The target is an AraC family transcriptional regulator from Micromonosporaceae, possibly just one domain of it.

Target sequence: MNTLGTNAVTEQPMDDVERVTLEPRVIVGLRQRVTVAELSGFFARAIPAVAGELARAGTRPTGPPVTVYRNEEAGHFDVTVGFPVTDAPAFITALVREVLPGGPAVRALHVGSYETLSQTYAGLSHWFNRRRLLPPDMMWEEYLAGPGSVDESEYLTRVVYPLR

Starting minibinder sequence: MKKKEIKKLVEDLVEEVYEGILEEADEAEFTGDSEDHIEWLEESIDKVKKLVKKVKKEEDDEEIEELLEELYAALWQAELLLGIVKRFQ

Predicted structure:
């Protein structure tokens, strides 16, 4: 997240973390409790499955796909993979509807390969720790540009931590 | 009163986890190899889980609850990072 700083100031440190205020957003998706080992497979299945259900329902996404992670007590993840929508018709029974919280949040923009995405997550963890703030127990990724649209070095993944 | 000693153990481990998360992510980028990063994360997760069990034996007041919150947050960040690293391996 360097656009405003890049235009006005070139002295931004390696701190790409931005404080923002979000609007609430409705998403529809598939939600599943998964282990670390199951994450890749679930993500790969969920994107086309959700897209297909939305197409069958005539519901158009209003933005890029998202993955929501919620902390689970047993070392599992409670994960939703889905798409933002204006408001889903009630008859979409194969998907769940969730509201991503609005209000204050912290986010970072990852530019490049998913293989380096862990660095953006590490930076966010460090941002909370040096401020003695506890990170929230849920967060999400937004895939603004990715495979099929840009080269790997140009992928854009936004990581968002709501502060509520 | 072992609370002072327990508090120090928690604070030291939490700092070790957050500093190590950053250091190991930087090291993996430099070498191009994430295997040591994964091993470090798994070891750190185990350490945090063990300390949670120890702190829970003292679970009687607000200060202990705050220490558990710090440990659970560190655990969450380490587990999330492990998941991200493995997801894109």
């Amino acid at each position: 997240m360097n656009t405003l700083g890049t235009n006005a100031v070139t002295e931004q440190p390696m701190d790409d973390v931005e404080r923002v205020t979000l609007e609430p957003r409705v998403i529809v998706g598939l939600r599943q409790r998964v282990t670390v080992a199951e994450l890749s497979g679930f993500f790969a299945r969920a994107i086309p499955a959700v897209a297909g259900e939305l197409a069958r329902a005539g519901t158009r996404p209003t933005g890029p796909p998202v993955t929501v992670y919620r902390n689970e007590e047993a070392g599992h993840f409670d994960v939703t993979v889905g798409f933002p929508v204006t408001d889903a018709p009630a008859f979409i029974t194969a998907l769940v509807r969730e509201v991503l919280p609005g209000g204050p949040a912290v986010r970072a923009l990852h530019v490049g390969s998913y293989e380096t995405l862990s660095q953006t997550y590490a930076g966010l963890s460090h941002w909370f720790n040096r401020r003695r703030l506890l990170p929230p127990d849920m967060m999400w990724e937004e895939y603004l540009a990715g495979p099929g649209s840009v080269d790997e070095s140009e992928y854009l993944t936004r990581v968002v931590y709501p502060l509520r | 009163m072992k609370k002072k000693e327990i508090k120090k153990l928690v604070e030291d481990l939490v700092e070790e986890v957050y500093e190590g998360i950053l250091e190991e992510a930087d090291e993996a980028e430099f070498t191009g190899d994430s295997e040591d990063h994964i091993e470090w994360l798994e070891e750190s997760i185990d350490k945090v889980k063990k300390l949670v069990k120890k702190v829970k034996k003292e679970e009687d007041d607000e200060e202990i609850e705050e220490l558990l919150e710090e440990l659970y947050a560190a655990l969450w960040q380490a587990e999330l990072l492990l998941g991200i690293v493995k997801r894109f391996q």

Every structure and binding effect described here was computed by a predictive model rather than measured.

The first candidate carried W76->F in the binder's third helix, and predicted binding was reduced. The tryptophan had rested against target Y69, R70, N71, F77 and D137 while hydrogen bonding to the backbone of P136. Phenylalanine, smaller and without a ring NH, lost that bond and the Y69 contact, which probably explained the drop. Binder A73 also left target P135.

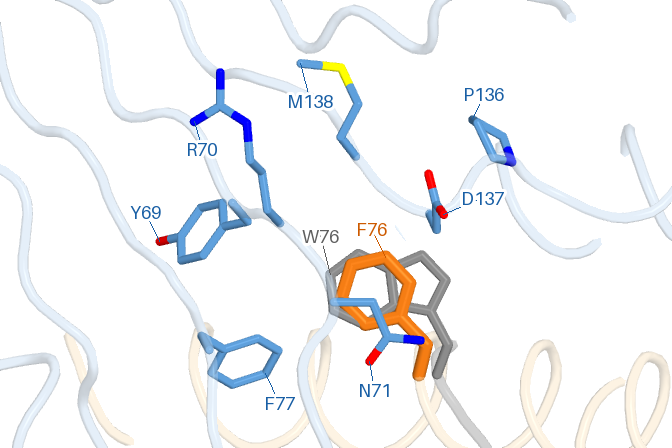
W76->F, with the old side chain in gray, the new one in orange, and target residues including Y69, F77 and P136 in blue. Each close-up shows one of several predicted models, with close polar atoms joined by dashes; some don't hold up in repeat predictions, and the text doesn't count them.

E79->W, a turn further along that helix, was also expected to hurt. The glutamate had only grazed target G75 and F77, whereas tryptophan lay against V36, A74 and G75. Elsewhere, binder E70 reached target L134, but binder E29 lost its hydrogen bond to target Q119 and binder Q77 its packing on target S125. Extra local contact did not make a better interface overall.

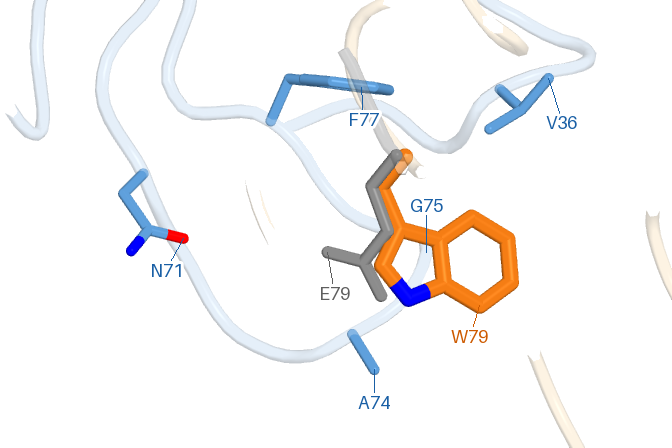
E79->W beside target V36, A74, G75 and F77.

With I84->F, toward the end of the third helix, predicted affinity fell sharply. Isoleucine had nestled among target Y69, L117 and Y121, and the mutant could not be placed reliably on the target. A rigid aromatic ring may simply have been too large for that space.

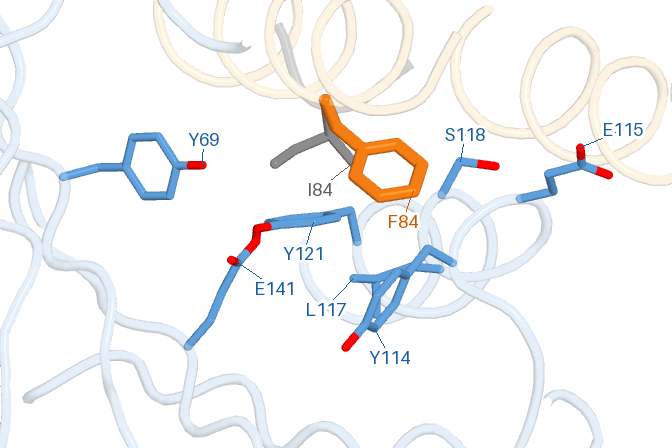
I84->F among target residues including Y69, L117 and Y121.

The next candidate, E79->V, lowered predicted affinity relative to the starting design. Valine turned a marginal contact into packing against target F77, and binder L82 picked up target V36, while binder E29 again separated from target Q119. Valine's low helix propensity could also have contributed.

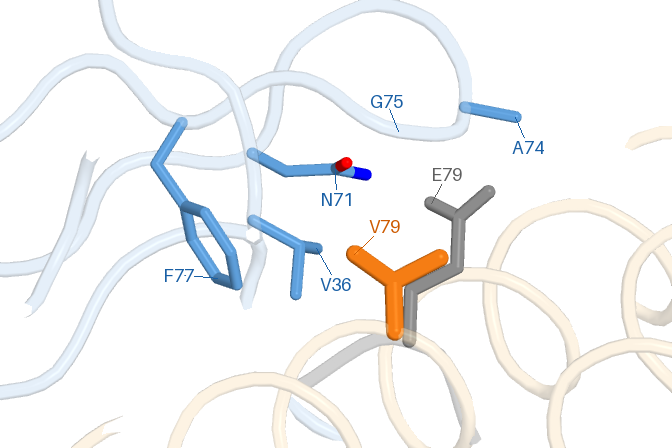
E79->V near target V36, G75 and F77.

L22->Y, in the first helix, improved predicted binding, and this candidate became the running best. Both side chains leaned on target H126, so an aromatic ring may have been the better partner for the histidine. No new contact appeared to explain the gain, however. Binder A73 lost target P135 and binder E29 lost target Q119, suggesting that those losses alone had not caused the earlier setbacks.

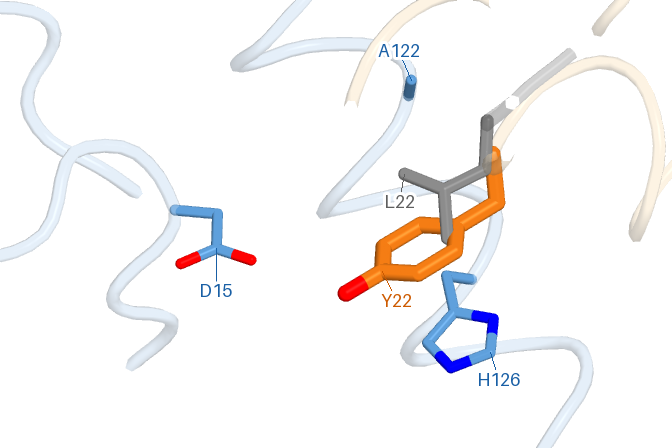
L22->Y with target D15, A122 and H126.

W76->F was then tried on the Y22 background, where predicted binding was greatly reduced. Tryptophan had still held its broad patch around target Y69 and F77 and its bond to the P136 backbone. Phenylalanine gave no dependable binding arrangement, again pointing to a need for the indole's size, its NH, or both.

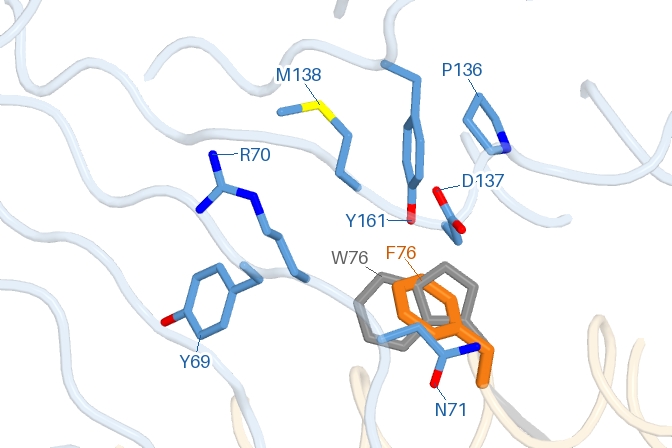
W76->F overlaid on the earlier design's pose, with target residues including Y69, P136 and D137.

E79->P was expected to hurt badly. In the running best, this glutamate touched target A74 and hydrogen bonded to the backbone of G75. With proline, the binder's placement became uncertain. Proline lacks the backbone NH that a helix relies on, so it probably distorted the helix carrying most of the interface.

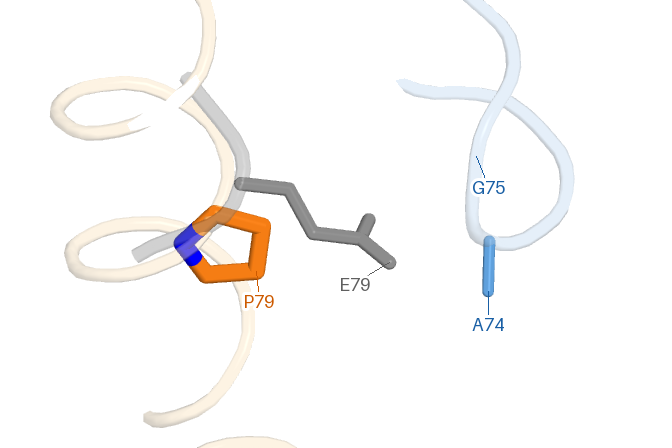
E79->P overlaid on the earlier design's pose, next to target A74 and G75.

Predicted affinity fell with A25->D in the first helix. Alanine had sat against target Q119, but aspartate found no stable partner. The binder shifted, bringing its E42 near the like-charged target E115. A charged group was plausibly a poor substitute for a methyl at this close approach.

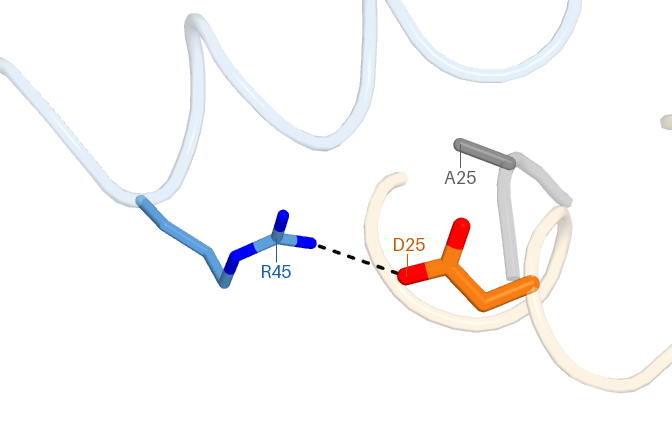
A25->D with target R45, the old binder superimposed on the new pose.

The third-helix mutation L81->Q caused a large fall in predicted affinity. Leucine had contacted target S118, whereas in the repositioned complex glutamine touched and hydrogen bonded to target S40. That new bond did not compensate, and the likely lesson was that the original arrangement depended on a nonpolar side chain here.

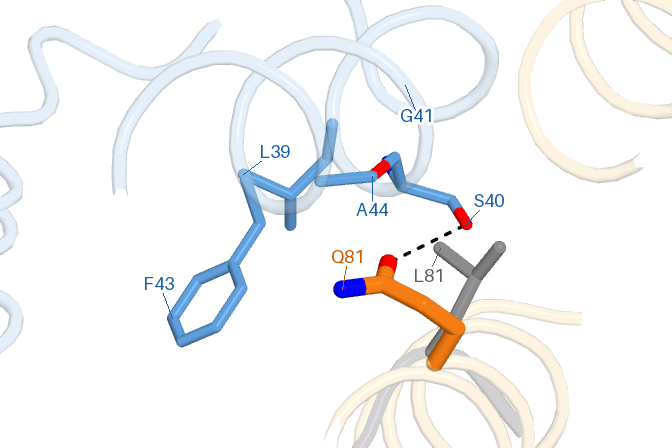
L81->Q near target L39, S40 and F43, the old binder superimposed on the new pose.

With E79->Q, predicted affinity rose, and the mutation joined Y22 in the running best. Glutamine kept the contact with target A74 but dropped the bond to the G75 backbone. The binder resettled so that its Y22 met target G123, while its E29 and A73 regained target Q119 and P135, respectively. Removing the charge while keeping a flexible, polar, helix-friendly side chain may have allowed better seating across the interface.

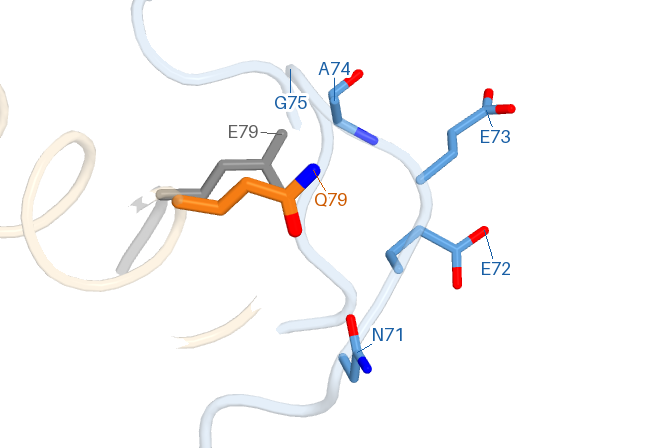
E79->Q alongside the target loop from N71 to G75.

L81->I left predicted binding essentially unchanged and was not kept. Leucine by now touched target S118, Y121 and A122. Isoleucine retained Y121 and A122, and neighboring binder L80 gained target F77. The site seemed to tolerate different branching as long as the side chain stayed hydrophobic and similar in size.

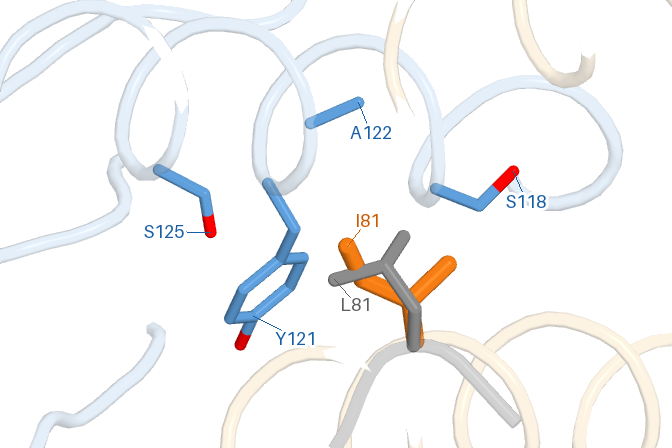
L81->I facing target S118, Y121, A122 and S125.

Back in the first helix, I21->V reduced predicted binding. Valine still reached target A122, as isoleucine had, but binder L81 lost target Y121. Trimming one carbon may have loosened the packing where the binder's first and third helices met the target helix.

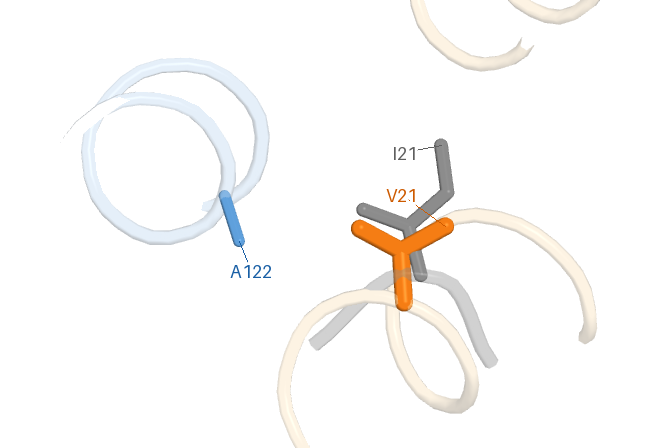
I21->V next to target A122.

The candidate with W76->Q showed a steep drop in predicted affinity. Tryptophan's patch in the running best also included target M139, and without it no trustworthy complex emerged. Glutamine can donate a hydrogen bond but has no aromatic face. Taken with the phenylalanine results, this suggested that the site needed both features.

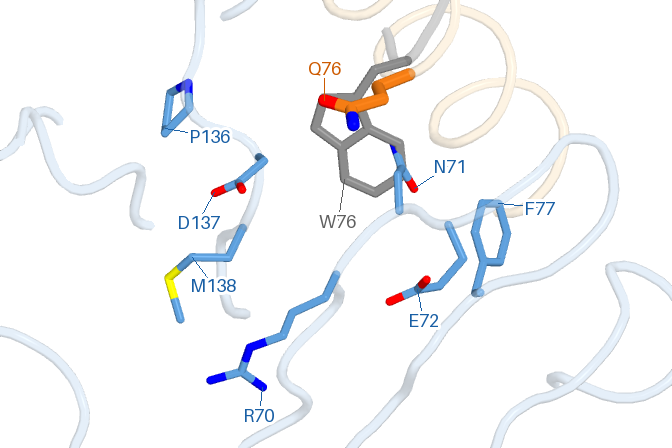
W76->Q with target residues including R70, N71, F77 and P136.

K49->F, in the second helix, was expected to hurt considerably. Lysine had only brushed target A74, and phenylalanine made no lasting contact. Further away, binder Y18, I21 and Y22 lost target S125, A122 and G123, respectively, although Y22 gained S125 and binder Q79 bonded to the target G75 backbone. The local contacts did not explain so large an effect, which may have come from altered packing between the binder's helices.

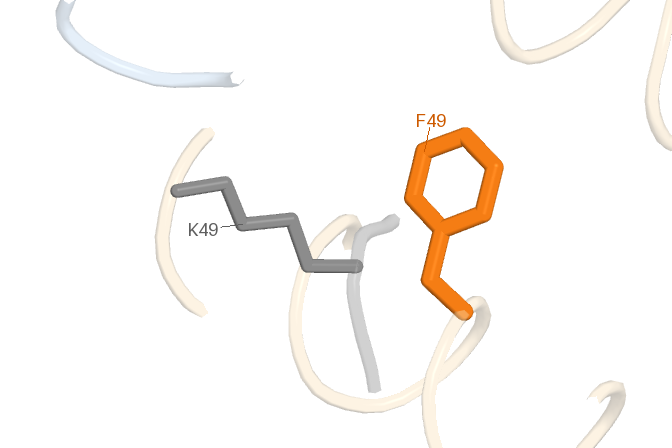
K49->F, the old binder superimposed on the new pose, with no target residue near enough to draw.

Shortening a third-helix amide through Q77->N strongly reduced predicted binding. Glutamine had hydrogen bonded to both target S125 and Y161. Asparagine kept the S125 bond and the contact with target P135, but lost the Y161 bond and the packing on S125, while binder Y22 slipped off target G123. It was apparently too short to bridge the two hydroxyls.

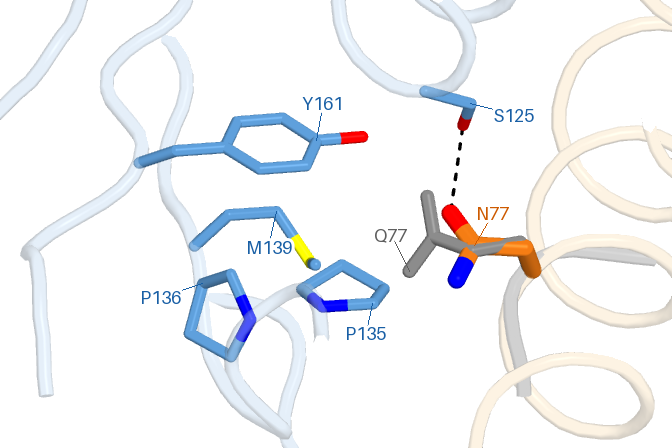
Q77->N with target S125, P135 and Y161.

Predicted affinity also plunged with R87->N, near the binder's C terminus. Arginine had formed a salt bridge with target E141, hydrogen bonded to Y69 and Y143, lain along L39 and F43, and bonded to S40 through its own backbone. Asparagine held none of these, and the binder moved, shedding contacts with target A74, A122 and G123. A short neutral amide presumably lacked both the reach and the charge.

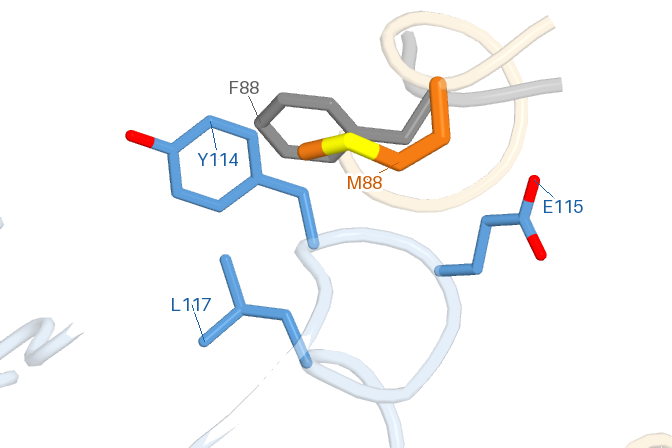
F88->M near target Y114, E115 and L117.

That third-helix mutation, F88->M, was tried just before R87->N.

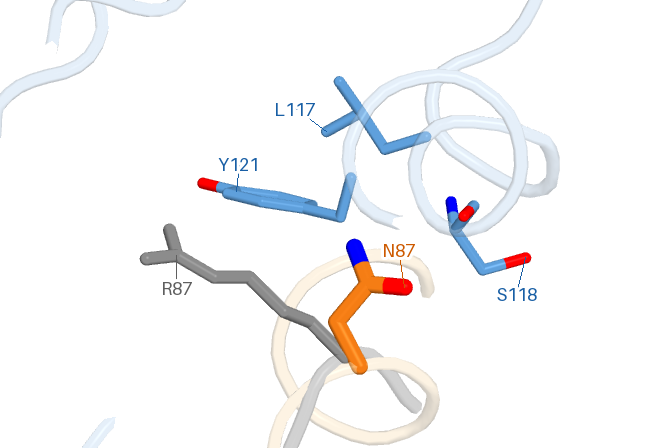

MKKKEIKKLVEDLVEEVYEGIYEEADEAEFTGDSEDHIEWLEESIDKVKKLVKKVKKEEDDEEIEELLEELYAALWQAQLLLGIVKRFQ



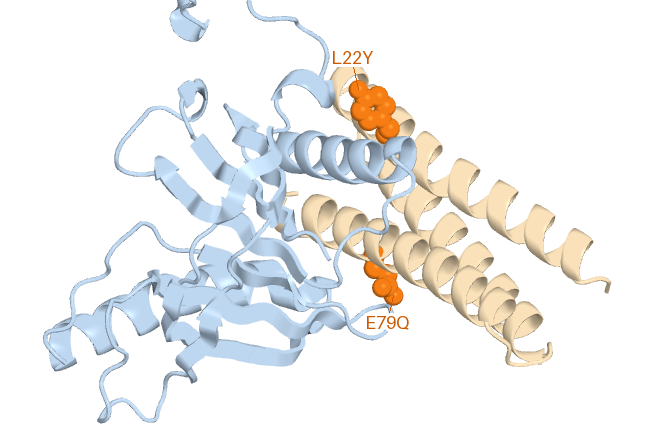